The target is a transposase domain-containing protein from Coprobacillaceae, possibly a single domain of it.

Target sequence: MFSNSINGAKASGAAYSIIESAKINGLKPYEYIEYILTRMTGNKLTADLLEKIMPWSEELPKNLYKNKKA

Starting nanobody, numbered sequentially along the chain: QVQLVESGGGSVQAGGSLRLSCVASGDTSIILQMGWFRQAPGKEREGVAALYTFVGITYYADSVKGRFTVSLDNAKNTVYLQMNSLKPEDTALYYCAAGLLFSRNLLSPRSYDYWGQGTQVTVSA

Computed backbone of the complex, before any changes:
Amino acid sequence: MFSNSINGAKASGAAYSIIESAKINGLKPYEYIEYILTRMTGNKLTADLLEKIMPWSEELPKNLYKNKKA
Amino acid sequence: QVQLVESGGGSVQAGGSLRLSCVASGDTSIILQMGWFRQAPGKEREGVAALYTFVGITYYADSVKGRFTVSLDNAKNTVYLQMNSLKPEDTALYYCAAGLLFSRNLLSPRSYDYWGQGTQVTVSA
């Protein structure tokens, strides 16, 4: 079972995978999910936007990190 | 656990088309990305095409861009690879792969956790 969008729908198994990806990258998982959903709301999701919201993106707000990261 | 089964391989003359299918079963709700890879005799396994399962964004190797299309059918838990304008250098064993985490390079084999057994594609001149 695959999801084509997380906009407006209850997250399926993709949320689990996104949470795990955030943890591996030192992010607060639920704050990260809220951030990417906010960035995707009302905007067309493009490859450029997706790159900027990835867990390793240097464009992520610093408050998303569990530990201070420069 | 996730199981992946490829089908649709075969022999075709150059310029022809084939459509590969990969059916996912098991705990498919946790799959975040799917990819197609290929390995020719004596060469490294290389990424061909990939997508994230939750959005319609796709990625392609330069060597197949414009000729191959990856797509997803949620109702059938199936990812497809439509291969057009096939060339002899496309001859390889093609693998379907599934990954559970965001990855920096969807065309890297290291980004994937589950693999199918492969389906042979042979393109004759």

All structures and changes in binding described here come from prediction, not from measurement.

The first design puts serine in place of the nanobody's Phe54, a CDR2 residue that grazes the target's Asn4, Ser5 and Ile6. The result is a large predicted loss, with no reliable binding pose. Such light contacts hardly explain it, though a small polar residue may be unable to support the loop as a hydrophobic one does.

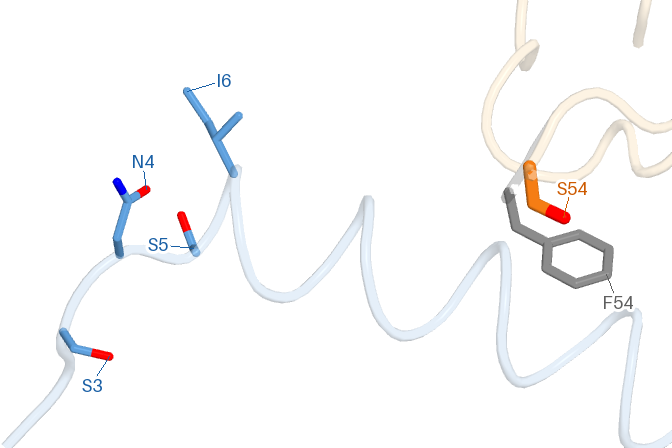
Serine in place of Phe54 near the target's Asn4, Ser5 and Ile6, with the old side chain gray, the new one orange and target residues blue. The close-ups each come from a single predicted structure, whose polar contacts are dashed; the text goes by what most predictions agree on, which may be fewer bonds.

Next come threonine in place of Leu32 in CDR1 and isoleucine in place of Tyr59 in CDR2. Leu32 rests against the target's Ala14, Ser17 and Ile18, while Tyr59 just brushes its Leu50. Together they bring a large predicted loss and no dependable pose. A hydroxyl may sit poorly on that mostly nonpolar patch, but the two effects cannot be separated.

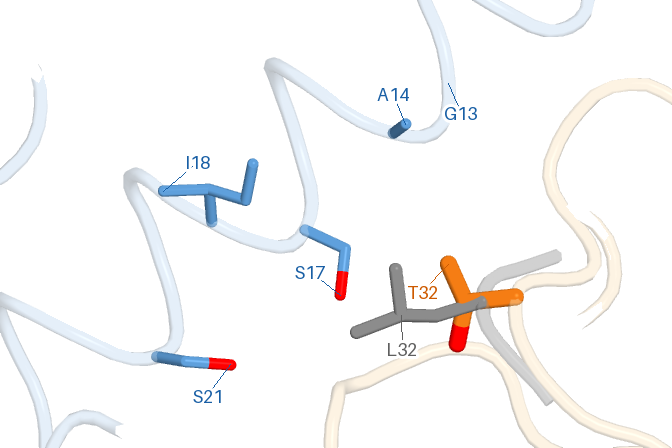
Threonine in place of Leu32, by the target's Ala14, Ser17 and Ile18.

In CDR3, a design tries tryptophan in place of Leu100, whose backbone hydrogen-bonds to the target's Ser17, and lysine in place of Arg104, which lies against the target's Trp56. The pair gives a predicted gain and becomes the working design. Trp100 keeps the hydrogen bond and now covers the target's Tyr16, Ser17 and Glu20, while Lys104 stays on Trp56. The broad ring plausibly helps by burying more of the helix.

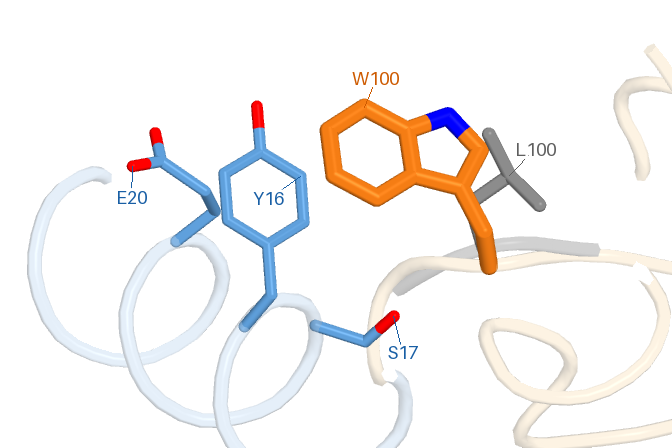
Tryptophan in place of Leu100, with the target's Tyr16, Ser17 and Glu20.

Tyrosine goes in place of Leu32, which in the working design touches the target's Ser17 and Ile18. The predicted loss is large, and the complex has no convincing arrangement. The space against this helix is probably too tight for a rigid ring.

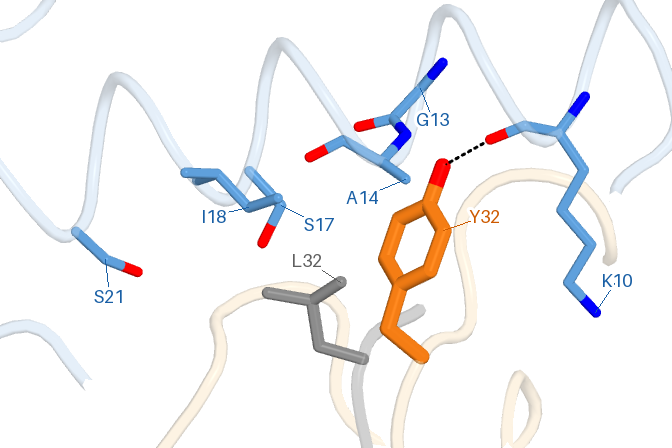
Tyrosine in place of Leu32, beside the target's Ser17 and Ile18.

Another design has isoleucine in place of Leu101, a CDR3 residue lying over the target's Glu20 and Ser21. Predicted binding is essentially unchanged, so leucine stays. Isoleucine keeps those contacts and reaches the target's Ile24, suggesting that either branching pattern fits.

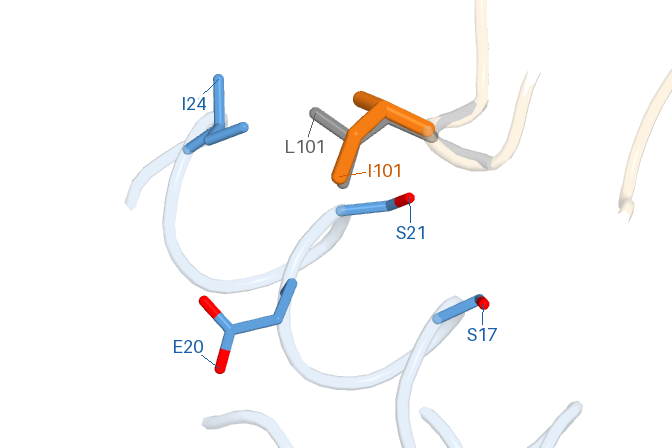
Isoleucine in place of Leu101, with the target's Glu20, Ser21 and Ile24.

With phenylalanine in place of Trp100, the residue changed is the one spanning the target's Tyr16, Ser17 and Glu20. A predicted loss follows. Phe100 retains the backbone hydrogen bond to Ser17, but its side chain meets only Tyr16. Tryptophan's larger surface seems to matter more than simply being aromatic.

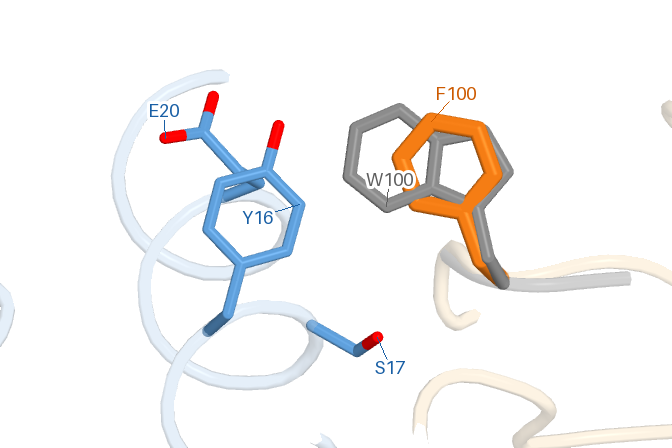
Phenylalanine in place of Trp100, against the target's Tyr16, Ser17 and Glu20.

Back in CDR1, alanine goes in place of Ile30, which sits on the target's Gly13 and hydrogen-bonds through its backbone to Ser17. This comes out as a predicted loss. The hydrogen bond survives, but the Gly13 contact disappears. Glycine leaves a hollow on a helix, and alanine is probably too short to fill it.

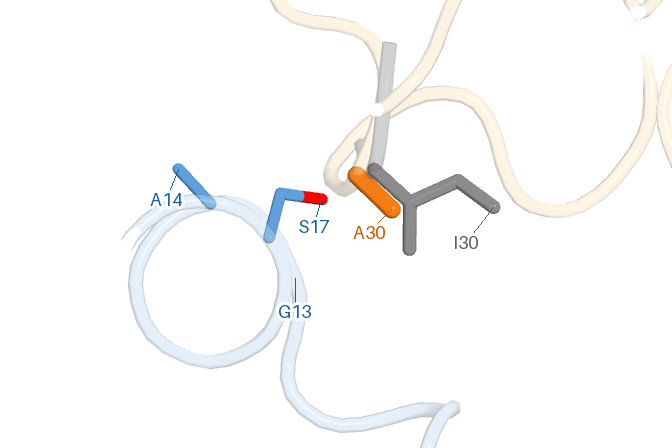
Alanine in place of Ile30, near the target's Gly13, Ala14 and Ser17.

One design combines isoleucine in place of Val55, which touches the target's Leu45, with asparagine in place of Phe102. That CDR3 ring nestles among the target's Ile18, Ser21, Met54, Pro55 and Trp56, with a backbone hydrogen bond to Ser21. The combination causes a large predicted loss, leaving no credible pose. A polar amide in a greasy pocket is the likelier cause, although neither substitution is tested alone.

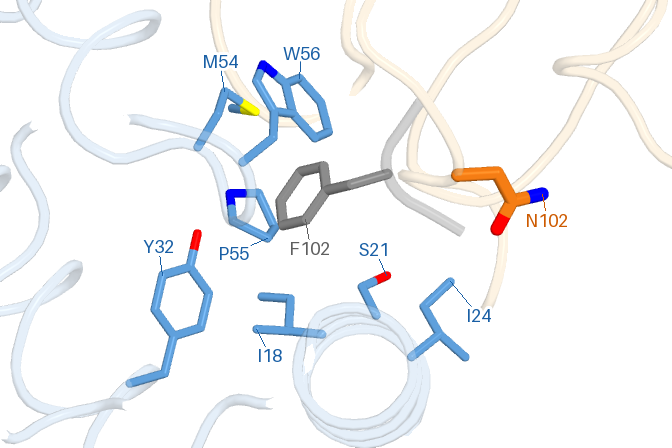
Asparagine in place of Phe102, overlaid on the working design's pose among the target's Ile18, Met54, Pro55 and Trp56.

Phenylalanine in place of Leu32, the neighbor of the target's Ser17 and Ile18, is paired with proline in place of Ile57, a CDR2 residue contacting the target's Thr46, Ala47 and Leu50. The prediction is a large loss, without a settled pose. The ring may crowd the helix as tyrosine seems to, and proline could also distort the CDR2 backbone.

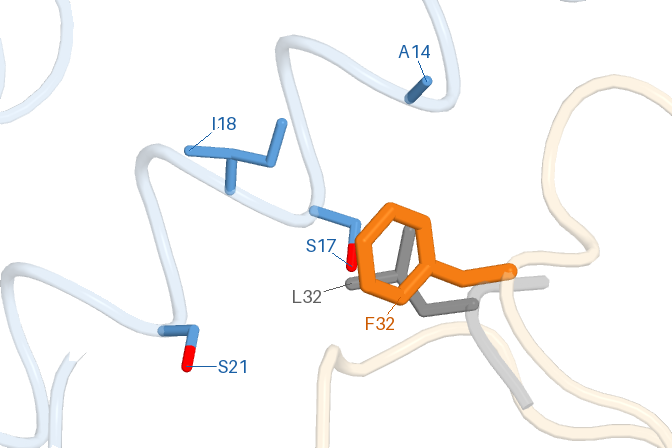
Phenylalanine in place of Leu32, facing the target's Ala14, Ser17 and Ile18.

The next substitutions are alanine in place of Phe102, in the pocket formed by the target's Ile18, Met54, Pro55 and Trp56, and isoleucine in place of Lys104, also on Trp56. They produce a large predicted loss, and no trustworthy pose emerges. Alanine would leave the pocket mostly empty and isoleucine lacks lysine's reach, so either could be responsible.

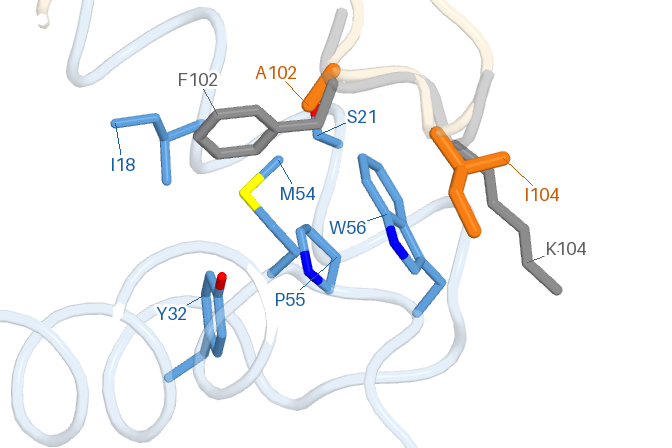
Alanine in place of Phe102 and isoleucine in place of Lys104, around the target's Met54, Pro55 and Trp56.

Two CDR1 side chains shrink together, with valine in place of Ile30, over the target's Gly13, and alanine in place of Leu32, on its Ser17 and Ile18. The outcome is a predicted loss. Val30 keeps its backbone hydrogen bond but leaves Gly13, and Ala32 only skims Ser17. The nanobody shifts: Phe102 trades the target's Pro55 for Ser17, Trp100's ring leaves Ser17, and Leu101 leaves Ser21. CDR1's bulk may therefore help seat CDR3.

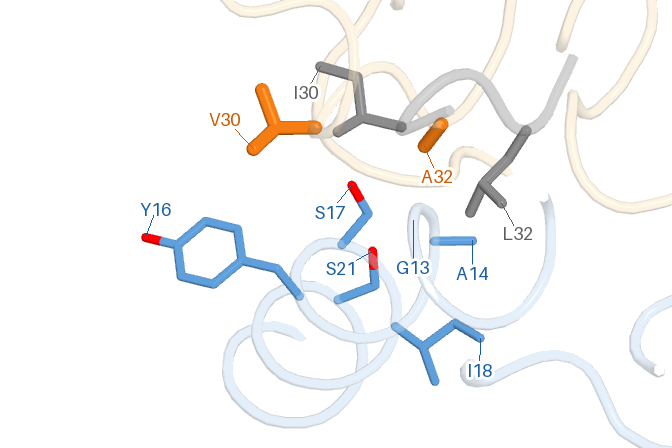
Valine in place of Ile30 and alanine in place of Leu32, along the target's Gly13, Ser17 and Ile18.

Valine in place of Lys104 changes only the side chain lying against the target's Trp56. It leads to a large predicted loss, with no pose that can be relied on. Lysine and arginine can both lay a long, positively charged chain along an aromatic ring, and valine presumably lacks the length, the charge or both.

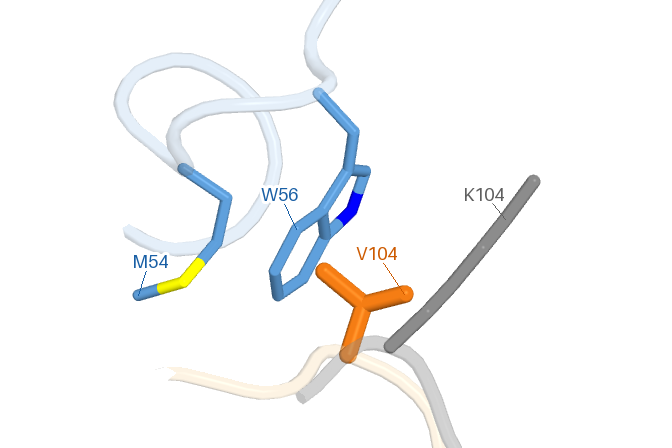
Valine in place of Lys104, overlaid on the working design's pose by the target's Met54 and Trp56.

In CDR2, leucine goes in place of both Tyr52, which touches the target's Leu50 and Met54, and Tyr59, which here hydrogen-bonds to its Glu51. Predicted binding holds about level, and the tyrosines stay. Leu52 keeps only Leu50, and Leu59 makes no lasting contact. Phe54 also loses the target's Leu50, and Ile57 its Ala47. These contacts appear dispensable.

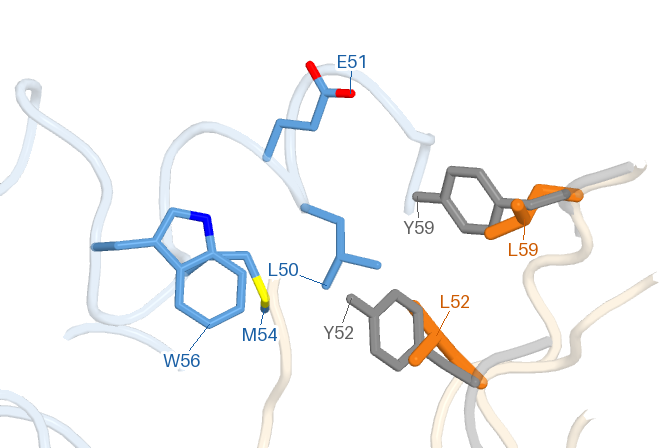
Leucine in place of Tyr52 and Tyr59, near the target's Leu50, Glu51 and Met54.

A further design has leucine in place of Phe54, which by now rests on the target's Met40 and Leu50, and glycine in place of Ser103, a CDR3 residue at the edge of the target's Trp56. This yields a predicted gain, and both enter the working design. Leu54 meets the target's Ala14 instead, Gly103 still only grazes Trp56, and Leu101 loses the target's Ser21. The contacts offer no clear explanation. Leucine may fit better while staying hydrophobic, unlike the earlier serine, or glycine may ease the CDR3 turn.

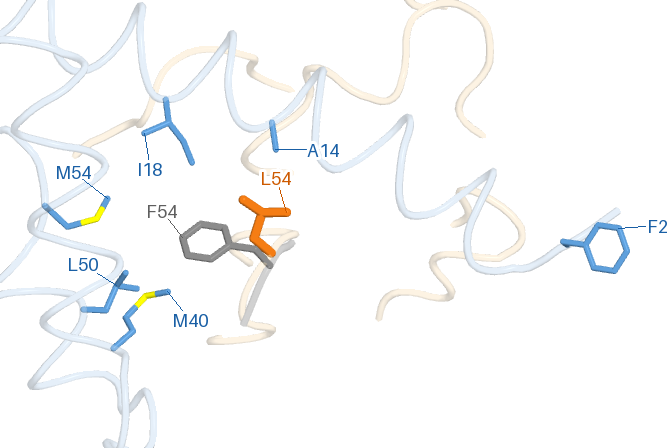
Leucine in place of Phe54, with the target's Ala14, Met40 and Leu50.

Leucine is then tried in place of Phe102, amid the target's Ile18, Ser21, Met54, Pro55 and Trp56. A predicted gain makes this the working design. Leu102 gives up Ile18 but keeps the other contacts and the backbone hydrogen bond to Ser21. Contacts alone do not account for the gain. Perhaps leucine fits more comfortably than a ring while supplying the nonpolar bulk that alanine and asparagine lack.

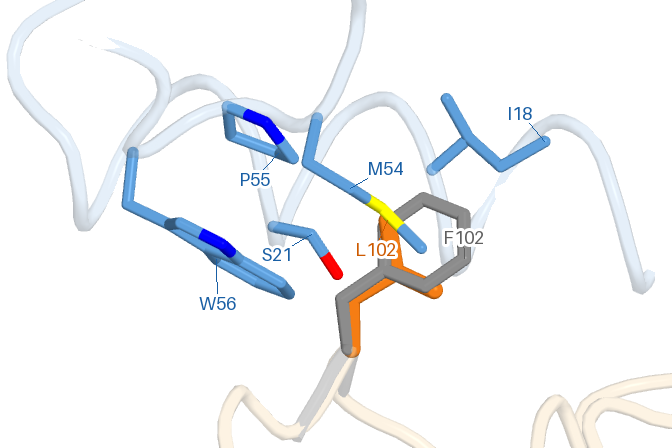
Leucine in place of Phe102, among the target's Ser21, Met54, Pro55 and Trp56.

Valine in place of Leu32, which touches the target's Ala14, Ser17 and Ile18, comes with leucine in place of Ile57, on its Ala47 and Leu50. There is little predicted change, and neither is kept. Leu57 preserves those contacts, while Val32 merely brushes Ser17. Tyr52, Val55 and Trp100 lose their packing against the target's Leu50, Leu45 and Ser17, respectively. Position 32 seems able to accept a somewhat smaller nonpolar residue, at least in this pairing.

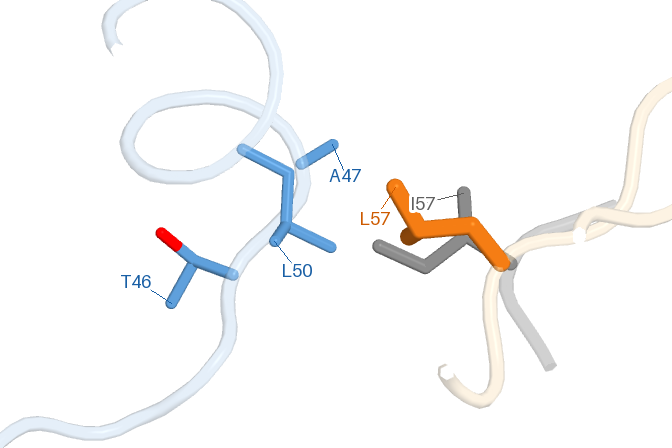
Leucine in place of Ile57, beside the target's Thr46, Ala47 and Leu50.

The best design overall carries Leu54, Trp100, Leu102, Gly103 and Lys104. It shows a large predicted gain over the starting nanobody, with moderate confidence in the modelled interface.

Final sequence: QVQLVESGGGSVQAGGSLRLSCVASGDTSIILQMGWFRQAPGKEREGVAALYTLVGITYYADSVKGRFTVSLDNAKNTVYLQMNSLKPEDTALYYCAAGWLLGKNLLSPRSYDYWGQGTQVTVSA

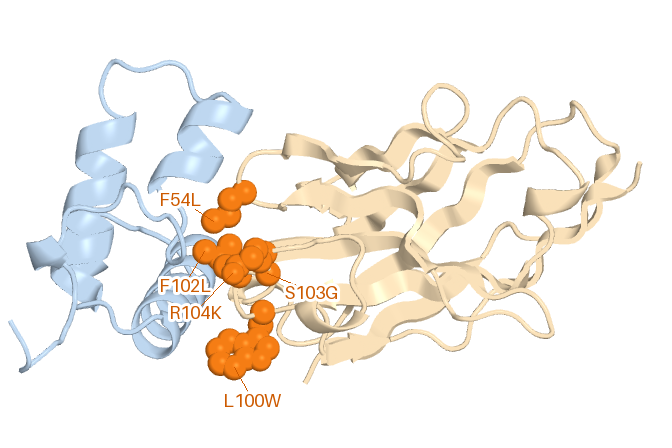
The final complex, with the target pale blue, the nanobody pale orange and the side chains that differ from the start as orange spheres.

The predictions favor a binder that covers the target's helix from Gly13 to Ile24 and the neighboring pocket at Met54, Pro55 and Trp56. In CDR3, that means a broad tryptophan at 100, leucine or isoleucine at 101, leucine ahead of phenylalanine at 102, and a long, positively charged residue at 104. In CDR1, they favor isoleucine at 30 and a medium aliphatic side chain at 32. Backbone hydrogen bonds from positions 30 and 100 to the target's Ser17, and from 102 to its Ser21, accompany this packing. CDR2 is more forgiving, provided position 54 stays hydrophobic.

The predictions argue against aromatic rings at 32, smaller side chains at 30 or 100, serine at 54 and short branched residues at 104. Threonine at 32, proline at 57, and alanine or asparagine at 102 also look risky, although each is seen only alongside another substitution.